Antibody substitutions against a glyoxalase-family protein

The surface covered by the binder comprised one face of a helix, the strands beside it and nearby loops, mixing charged side chains with hydrophobic patches. It belonged to a glyoxalase/fosfomycin resistance/dioxygenase domain-containing protein from Actinomycetes, and the binder was an antibody Fv. All structures and effects on binding described here came from computation, and none from experiment.

Target sequence: MTEKILSYVSLPDGRTEEAFTLWQSIFGGDLNMVKYGEQNLEGMPFTPPAEAVAHATLTTDAWGIAGADQINFDDKEYPIRGTAYSLLVEVESPERGREVIEKFVAAGGEVNMPFAKAPWGDWYGQVFDPFGVMWSVSAAAAAAEQ

Starting design: VH: QVQLVQSGAEVKKPGASVKVSCKASGYTFTDNYSHWVRQAPGQGLEYMGWINPYKGKTNYAQKFQGRVTMTRDTSISTVYMEVRRLRSDDTAVYYCATGLRTPYVWGQGTLVTVSS VL: DIVMTQSPSSLSASVGDRVTITCRASQNIFLYIHWYQHEPGKAPKLLIYANDYLPGGVTSRFSGSGSGTDFTLTISTLQPEDFATYYCLQSGSSIFTFGGGTKVDIK

Computed backbone of the complex, before any changes:
Amino acid sequence: MTEKILSYVSLPDGRTEEAFTLWQSIFGGDLNMVKYGEQNLEGMPFTPPAEAVAHATLTTDAWGIAGADQINFDDKEYPIRGTAYSLLVEVESPERGREVIEKFVAAGGEVNMPFAKAPWGDWYGQVFDPFGVMWSVSAAAAAAEQ
Amino acid sequence: QVQLVQSGAEVKKPGASVKVSCKASGYTFTDNYSHWVRQAPGQGLEYMGWINPYKGKTNYAQKFQGRVTMTRDTSISTVYMEVRRLRSDDTAVYYCATGLRTPYVWGQGTLVTVSS
Amino acid sequence: DIVMTQSPSSLSASVGDRVTITCRASQNIFLYIHWYQHEPGKAPKLLIYANDYLPGGVTSRFSGSGSGTDFTLTISTLQPEDFATYYCLQSGSSIFTFGGGTKVDIK
């Protein structure tokens, strides 16, 4: 067995299915999702909300992201927006990078840093998706004649 | 639905102060900046400054330094903008706006009239 | 403060015209420019942010272009609801500044 590291995103307010569906529409991949109501929970000491996502994965041969709905028994929430963390996506071209950002904006997201050529030569920008997750989008300059 | 509702119109004499409130709903109040913009009669839009409700950090345009104070009350999702030592040329419609970094959604505006 | 020089200050146009409005910044603001539409008696409305991104619900006949110090808002086919005053706003520094505005009147 090979160790892997995946981002695990715990979304509040039951928004995991919506988020992973949007991410699949942008990046592709195989979406696998298990809800509490799709399992036989007889004999358990408590009953989770039936529509809550117990575990989701969006995977390809090259990458994966996982997550679940936050299940909080107190009023404490773990913030998504306003942290220093982002998900870095490296794309094959500046055109694809702009497309990714525009798809997030069309879905209700908002640009944090406009997509532009950075001093180190790559294209870079930042966008918040509608769920408050920040995406850092990076592309190498197009491989024209060098 | 993101919404900003401002307090009602005010009539003030020169030398007085005015405090305009802006109550936010439909988003996490501390995730966005709050901006204040005014428009005097016959004039363009004039940016006054911002407050970040998270820790209350503010920044004011040079023209308003020393006369304007912006505060917030996170328990009721409300920002306040106060102009002190009012002059007749402070007569304007005052807008609050919210957004991640830039004014995105706007309040309805509050008319402040300064007259003797 | 960064000075935004907006031109023209006013123009007259007919429905169906292509309209361009320009803003020049006193220093490099990269892509940190935004455009607003303002009708008397209403709150300003965001049309374009971060140079050329359209917020949801804004018609695609509005577009933005430029970089650095020179920026343009374009209305490709003017409609009756587009007669308003337009403002650019820079956010390239810690304190934002508006351009002087461009009033678009019916010819």
């Amino acid at each position: 067995m090979t160790e892997k590291i995946l981002s695990y995103v715990s979304l509040p307010d039951g928004r995991t299915e919506e988020a992973f569906t949007l991410w699949q529409s942008i990046f592709g991949g195989d979406l696998n999702m298990v809800k509490y109501g799709e399992q036989n929970l007889e004999g358990m000491p408590f009953t989770p909300p039936a529509e809550a996502v117990a575990h989701a994965t969006l995977t390809t041969d090259a990458w994966g992201i996982a997550g679940a709905d936050q299940i909080n028994f107190d009023d404490k929430e773990y913030p998504i927006r306003g942290t220093a963390y982002s998900l870095l996506v490296e794309v094959e071209s500046p055109e694809r990078g702009r497309e990714v950002i525009e798809k997030f904006v069309a879905a209700g997201g908002e640009v944090n840093m406009p997509f532009a050529k950075a001093p180190w030569g790559d294209w870079y920008g930042q966008v918040f998706d509608p769920f408050g997750v920040m995406w850092s989008v990076s592309a190498a300059a197009a491989a024209a004649e060098q | 639905q993101v919404q900003l509702v401002q307090s009602g119109a005010e009539v003030k004499k020169p030398g007085a102060s005015v405090k305009v409130s802006c109550k936010a709903s439909g988003y996490t109040f501390t995730d966005n900046y709050s901006h204040w913009v005014r428009q005097a009669p016959g004039q363009g839009l004039e940016y006054m400054g911002w407050i970040n409700p998270y820790k209350g950090k503010t920044n004011y345009a040079q023209k308003f330094q020393g006369r304007v104070t912006m505060t917030r009350d996170t328990s009721i999702s409300t920002v306040y903008m106060e102009v002190r030592r009012l002059r007749s040329d402070d007569t304007a419609v005052y807008y609050c706006a919210t957004g991640l970094r830039t004014p995105y959604v706007w309040g309805q505006g509050t008319l402040v009239t300064v007259s003797s | 403060d960064i000075v935004m020089t907006q031109s023209p200050s006013s123009l007259s146009a007919s429905v169906g015209d292509r309209v361009t409005i320009t803003c020049r910044a006193s220093q490099n603001i990269f892509l940190y420019i935004h455009w607003y539409q303002h009708e008397p008696g209403k709150a300003p409305k965001l049309l374009i942010y971060a140079n050329d991104y359209l917020p949801g619900g804004v018609t695609s006949r509005f577009s933005g272009s430029g970089s650095g110090t020179d920026f343009t808002l374009t209305i490709s086919t003017l409609q009756p609801e587009d007669f308003a005053t337009y403002y650019c706003l820079q956010s390239g520094s810690s304190i934002f500044t508006f351009g002087g505005g461009t009033k678009v009147d019916i010819k």

Numbering runs sequentially along each chain, not by an antibody scheme. H: and L: mark the heavy and light chains, and unprefixed residues belong to the target. Each variant was built on and compared with the baseline, the best design up to that point.

Variant 1. H:Y104->Q with L:I33->L decreased predicted affinity. H:Y104, in CDR-H3, had rested against E110, while L:I33, in CDR-L1, had no stable target contact. The variant could not be placed reliably on the target, so lost packing at E110 was only one possible cause. The starting design remained the baseline.

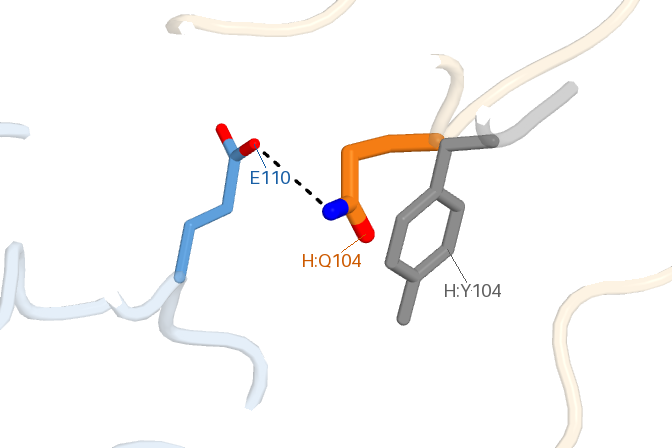
H:Y104->Q near E110, with the old side chain in gray, the new one in orange and the target in blue. Each close-up shows one of several predicted models, with close polar atoms joined by dashes; only those that persist from model to model count as bonds in the text.

Variant 2. Predicted affinity decreased with H:R101->I and L:Y49->T. H:R101, in CDR-H3, had hydrogen-bonded to N112, and the framework residue L:Y49 had lain against E110 and V111, bonding to the V111 backbone. No dependable binding position emerged. Isoleucine has no side-chain donor and threonine may have been too short to reach, but the effects were inseparable. Neither was kept.

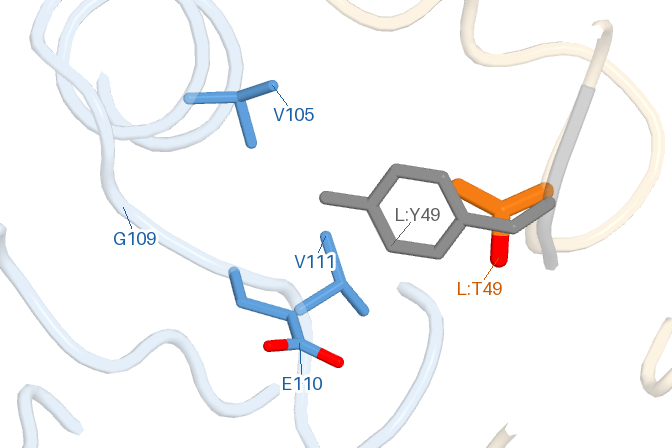
L:Y49->T, superimposed on the baseline complex, beside V105, G109, E110 and V111.

Variant 3. Combining H:G99->L and H:L100->S in CDR-H3 decreased predicted affinity. H:G99 had only grazed E110, whereas H:L100 had bonded to it through the backbone and packed against E110, N112 and F128. The variant's placement was uncertain. Leucine may have crowded the glycine's space, or polar serine may have suited F128 poorly. Both were dropped.

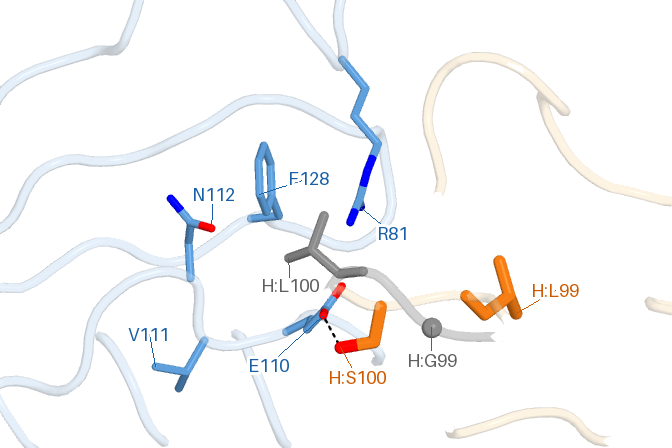
H:G99->L and H:L100->S with R81, E110, N112 and F128.

Variant 4. L:Y49->N with L:L54->W increased predicted affinity. Asparagine gave up the tyrosine's packing on E110, but kept the contact with V111 and the bond to its backbone. In CDR-L2, L:L54 had merely brushed V105, whereas L:W54 formed a backbone-to-backbone hydrogen bond with A106. H:R101 and H:T102 gained backbone bonds to E110, and H:L100 exchanged packing on N112 for R81. The pair may have let CDR-H3 settle closer to the strand, and this became the baseline.

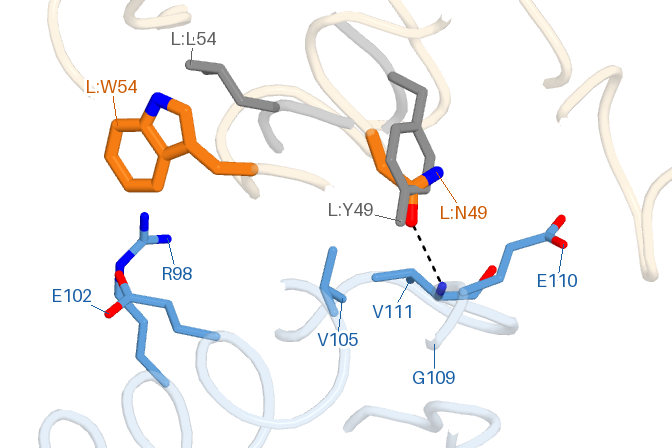
L:Y49->N and L:L54->W with R98, E102, V105, E110 and V111.

Variant 5. H:T102->W and L:W54->F together produced a large decrease in predicted affinity. H:T102, in CDR-H3, had bonded to E110 through both backbone and side chain, and L:W54 had made the A106 backbone bond. The variant had no convincing docked arrangement. Replacing a small hydroxyl-bearing residue with a bulky indole plausibly disrupted the hold on E110, though the phenylalanine could also have contributed. The baseline stood.

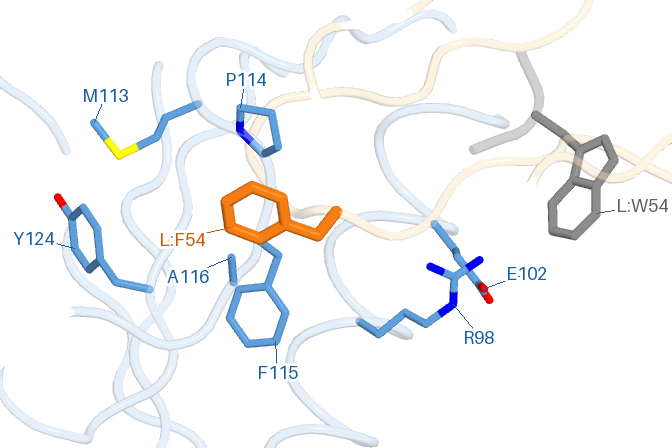
L:W54->F, superimposed on the baseline complex, with R98, E102, P114 and F115.

Variant 6. With H:Y104->M and L:Y53->K, predicted affinity decreased sharply. H:Y104 had packed on E110, while L:Y53, in CDR-L2, had spread across R98, I101, E102 and V105 of the helix and V111 of the strand. The binder's position became uncertain. A flexible, charged lysine seemed a poor replacement for a ring on this partly hydrophobic patch, although it was not tested alone. Neither substitution was retained.

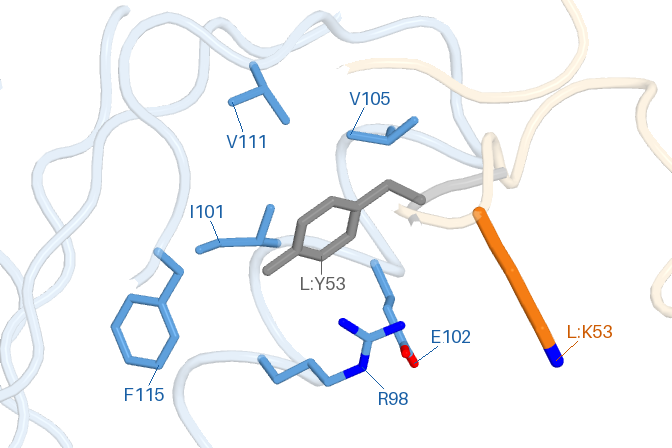
L:Y53->K, superimposed on the baseline complex, among R98, I101, E102, V105 and V111.

Variant 7. Pairing L:Y53->K with L:W54->R decreased predicted affinity greatly. The original residues had supplied the helix packing and the A106 bond, and their replacements could not be located reliably. Positive charges near R98 may have been unfavorable, but the lost tyrosine ring, shared with the previous variant, was also a suspect. The baseline was unchanged.

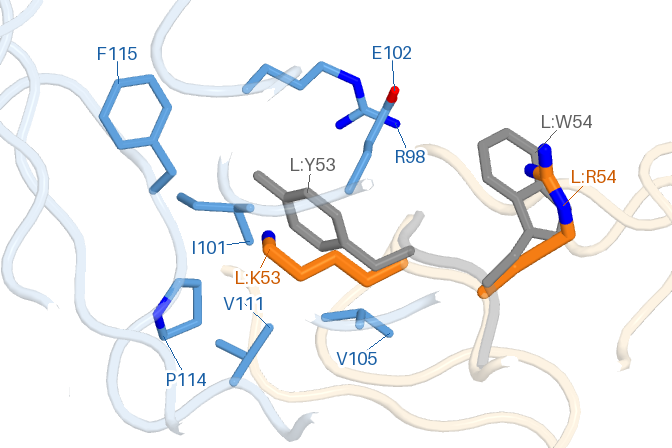
L:Y53->K and L:W54->R, superimposed on the baseline complex, near R98, I101, E102 and V105.

Variant 8. H:D31->H, in CDR-H1, left predicted affinity about the same. Aspartate had packed on R81, while histidine lay along P79, I80 and R81, bonding to the I80 backbone and, through its own backbone, to R81. H:T28 and H:T30 gained bonds to D13 and E77, and H:Y33 reached R81, but L:W54 lost its A106 bond. Broader contact brought no net benefit, and the aspartate stayed.

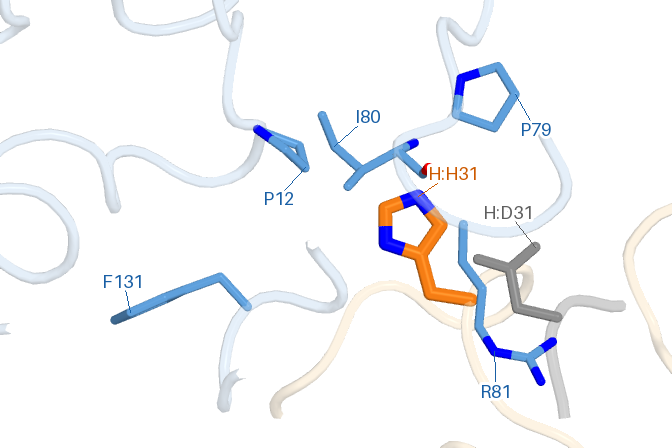
H:D31->H with P12, P79, I80, R81 and F131.

Variant 9. Predicted affinity increased with H:L100->A and L:G56->Y. Alanine preserved the leucine's packing on R81 and F128 and its backbone bond to E110, suggesting that a small nonpolar side chain sufficed. In CDR-L2, L:G56 had made backbone bonds with V105 and A106, whereas tyrosine only skimmed V105 through G108. These contacts did not explain the gain. Both substitutions entered the baseline.

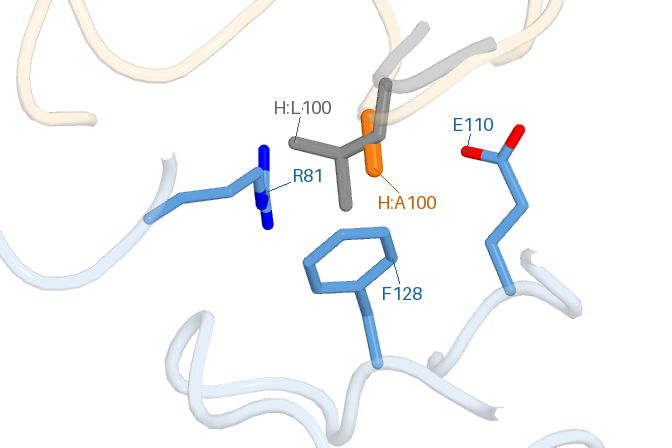
H:L100->A with R81, E110 and F128.

Variant 10. L:L31->N, in CDR-L1, made no appreciable difference to predicted affinity. Leucine and asparagine both leaned on P114, suggesting that this contact tolerated a polar side chain of similar size. The baseline kept leucine.

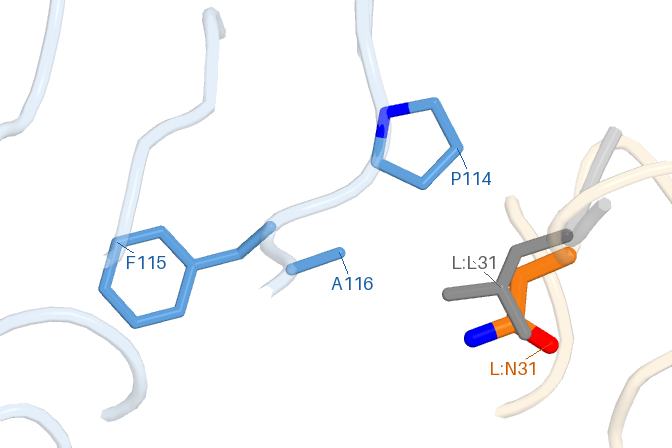
L:L31->N beside P114, F115 and A116.

Variant 11. L:L31->F plus L:Y32->N, both in CDR-L1, decreased predicted affinity. Both positions still touched P114, and phenylalanine also reached A116, but H:R101 lost its bond to N112. Aromatic rings pack well against proline, so asparagine may have been a poorer partner than L:Y32, though neither substitution was isolated. The pair was discarded.

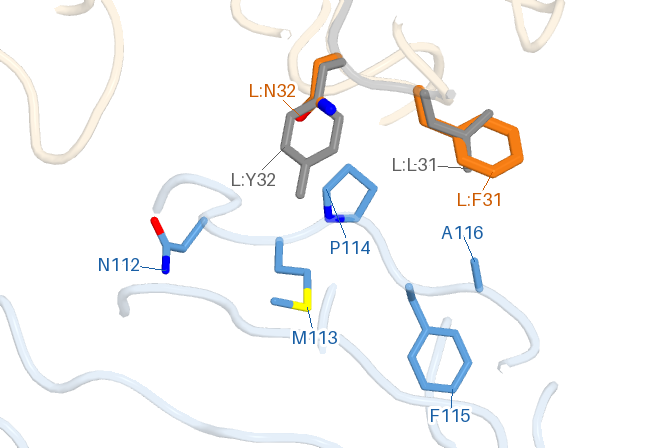
L:L31->F and L:Y32->N along N112, M113, P114, F115 and A116.

Variant 12. L:Y53->D alone caused a steep decrease in predicted affinity. The tyrosine had covered the helix face and V111, and with aspartate no credible binding arrangement was found. A short carboxylate probably could not cover I101, V105 and V111, whatever attraction R98 offered. The tyrosine stayed.

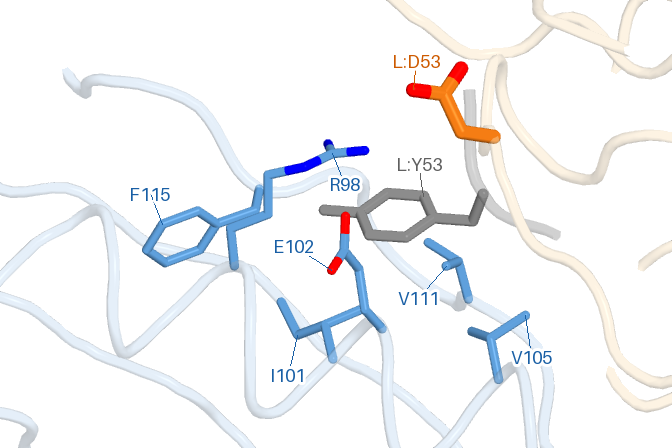
L:Y53->D, superimposed on the baseline complex, with R98, I101, E102, V105 and V111.

Variant 13. H:F29->R, in CDR-H1, increased predicted affinity. Phenylalanine had made no lasting target contact, whereas arginine bonded to R81 through its backbone. H:Y27 gained packing on D13 and R15, and H:T28 on P12, while H:D31 lost its packing on R81. Because this phenylalanine is usually buried in antibodies, replacing it may have reshaped the loop, a likelier explanation than direct charge pairing. This became the baseline.

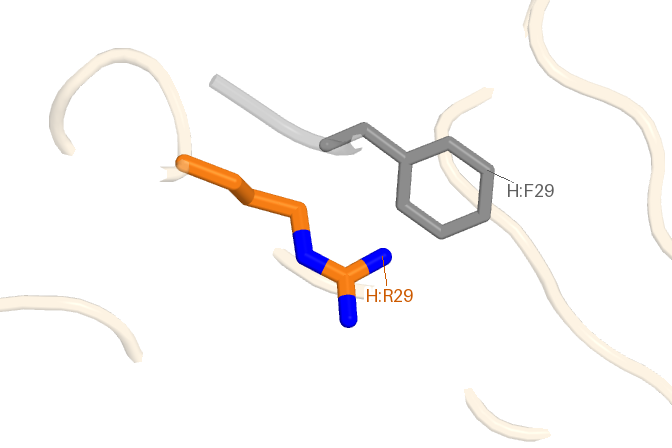
H:F29->R with the old and new binders superimposed and no target residue close enough to draw.

Variant 14. After H:Y54->L and L:Y53->E, predicted affinity decreased steeply. H:Y54, in CDR-H2, had packed against and hydrogen-bonded to R81, and L:Y53 had covered its helix patch. The variant's position was unresolved. Leucine lacked the hydroxyl and ring that suit arginine, but the earlier aspartate result suggested that glutamate at L:53 could have accounted for the loss by itself. Neither was adopted.

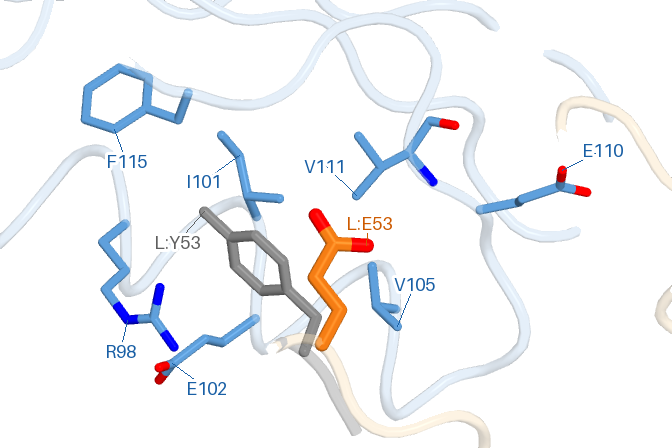
L:Y53->E, superimposed on the baseline complex, with R98, I101, E102, V105 and V111.

Variant 15. H:Y104->M with L:D52->N decreased predicted affinity. Methionine packed on E110, where tyrosine by then only grazed G108, G109 and E110. In CDR-L2, asparagine kept the backbone bond to R98 but replaced the aspartate's salt bridge with a neutral hydrogen bond and packing. H:D31 gained a salt bridge with R81, while H:R29 lost its bond and H:Y54 its packing there. Losing the charge pair with R98 was a plausible but unisolated cause. The baseline held.

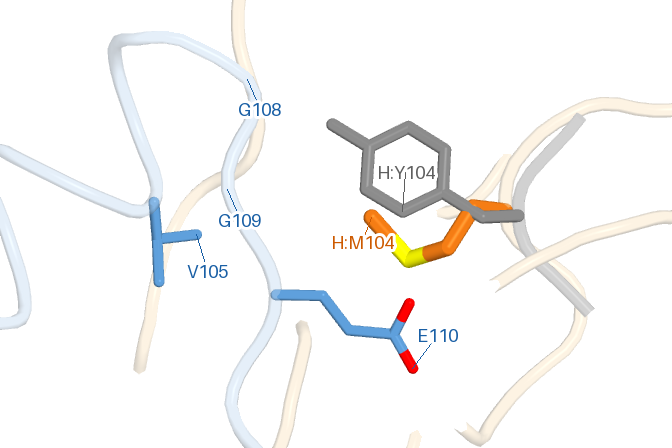
H:Y104->M with V105, G108, G109 and E110.

The best design overall was variant 13, carrying H:F29->R, H:L100->A, L:Y49->N, L:L54->W and L:G56->Y. Its predicted affinity was far above that of the start, and its interface was modelled with confidence.

Final design: VH: QVQLVQSGAEVKKPGASVKVSCKASGYTRTDNYSHWVRQAPGQGLEYMGWINPYKGKTNYAQKFQGRVTMTRDTSISTVYMEVRRLRSDDTAVYYCATGARTPYVWGQGTLVTVSS VL: DIVMTQSPSSLSASVGDRVTITCRASQNIFLYIHWYQHEPGKAPKLLINANDYWPYGVTSRFSGSGSGTDFTLTISTLQPEDFATYYCLQSGSSIFTFGGGTKVDIK

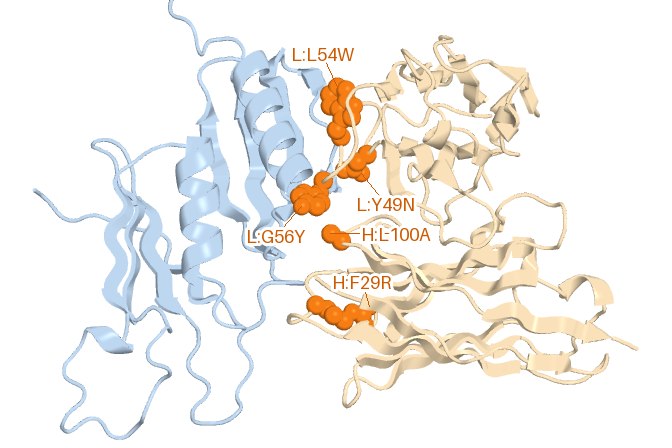
The final complex, with the target in pale blue, the binder in pale orange and the substituted side chains as orange spheres.

On the helix, the predictions favored tyrosine at L:53, covering R98, I101, E102, V105 and neighboring V111. Every variant with a charged residue there fared much worse. More tentatively, they favored an acidic L:52 to pair with R98. L:W54 and L:Y56 each arrived with another substitution, so their own worth remained uncertain.

Along the strand, the predictions favored backbone hydrogen bonds from H:A100, H:R101 and H:T102 to E110, a small nonpolar residue at H:100 against F128, and asparagine at L:49 to reach the V111 backbone. Bulk at H:99 or H:102 looked risky, on the evidence of paired substitutions only. At P114, L:31 accepted leucine or asparagine, while L:32 seemed best left aromatic.

At the loops, the predictions favored arginine at H:29, with its backbone and H:Y54 holding R81 while H:Y27 and H:T28 met P12, D13 and R15. Adding contacts at H:31 brought no predicted advantage, and the clearest thing to avoid was trading the ring of L:Y53 for a charge.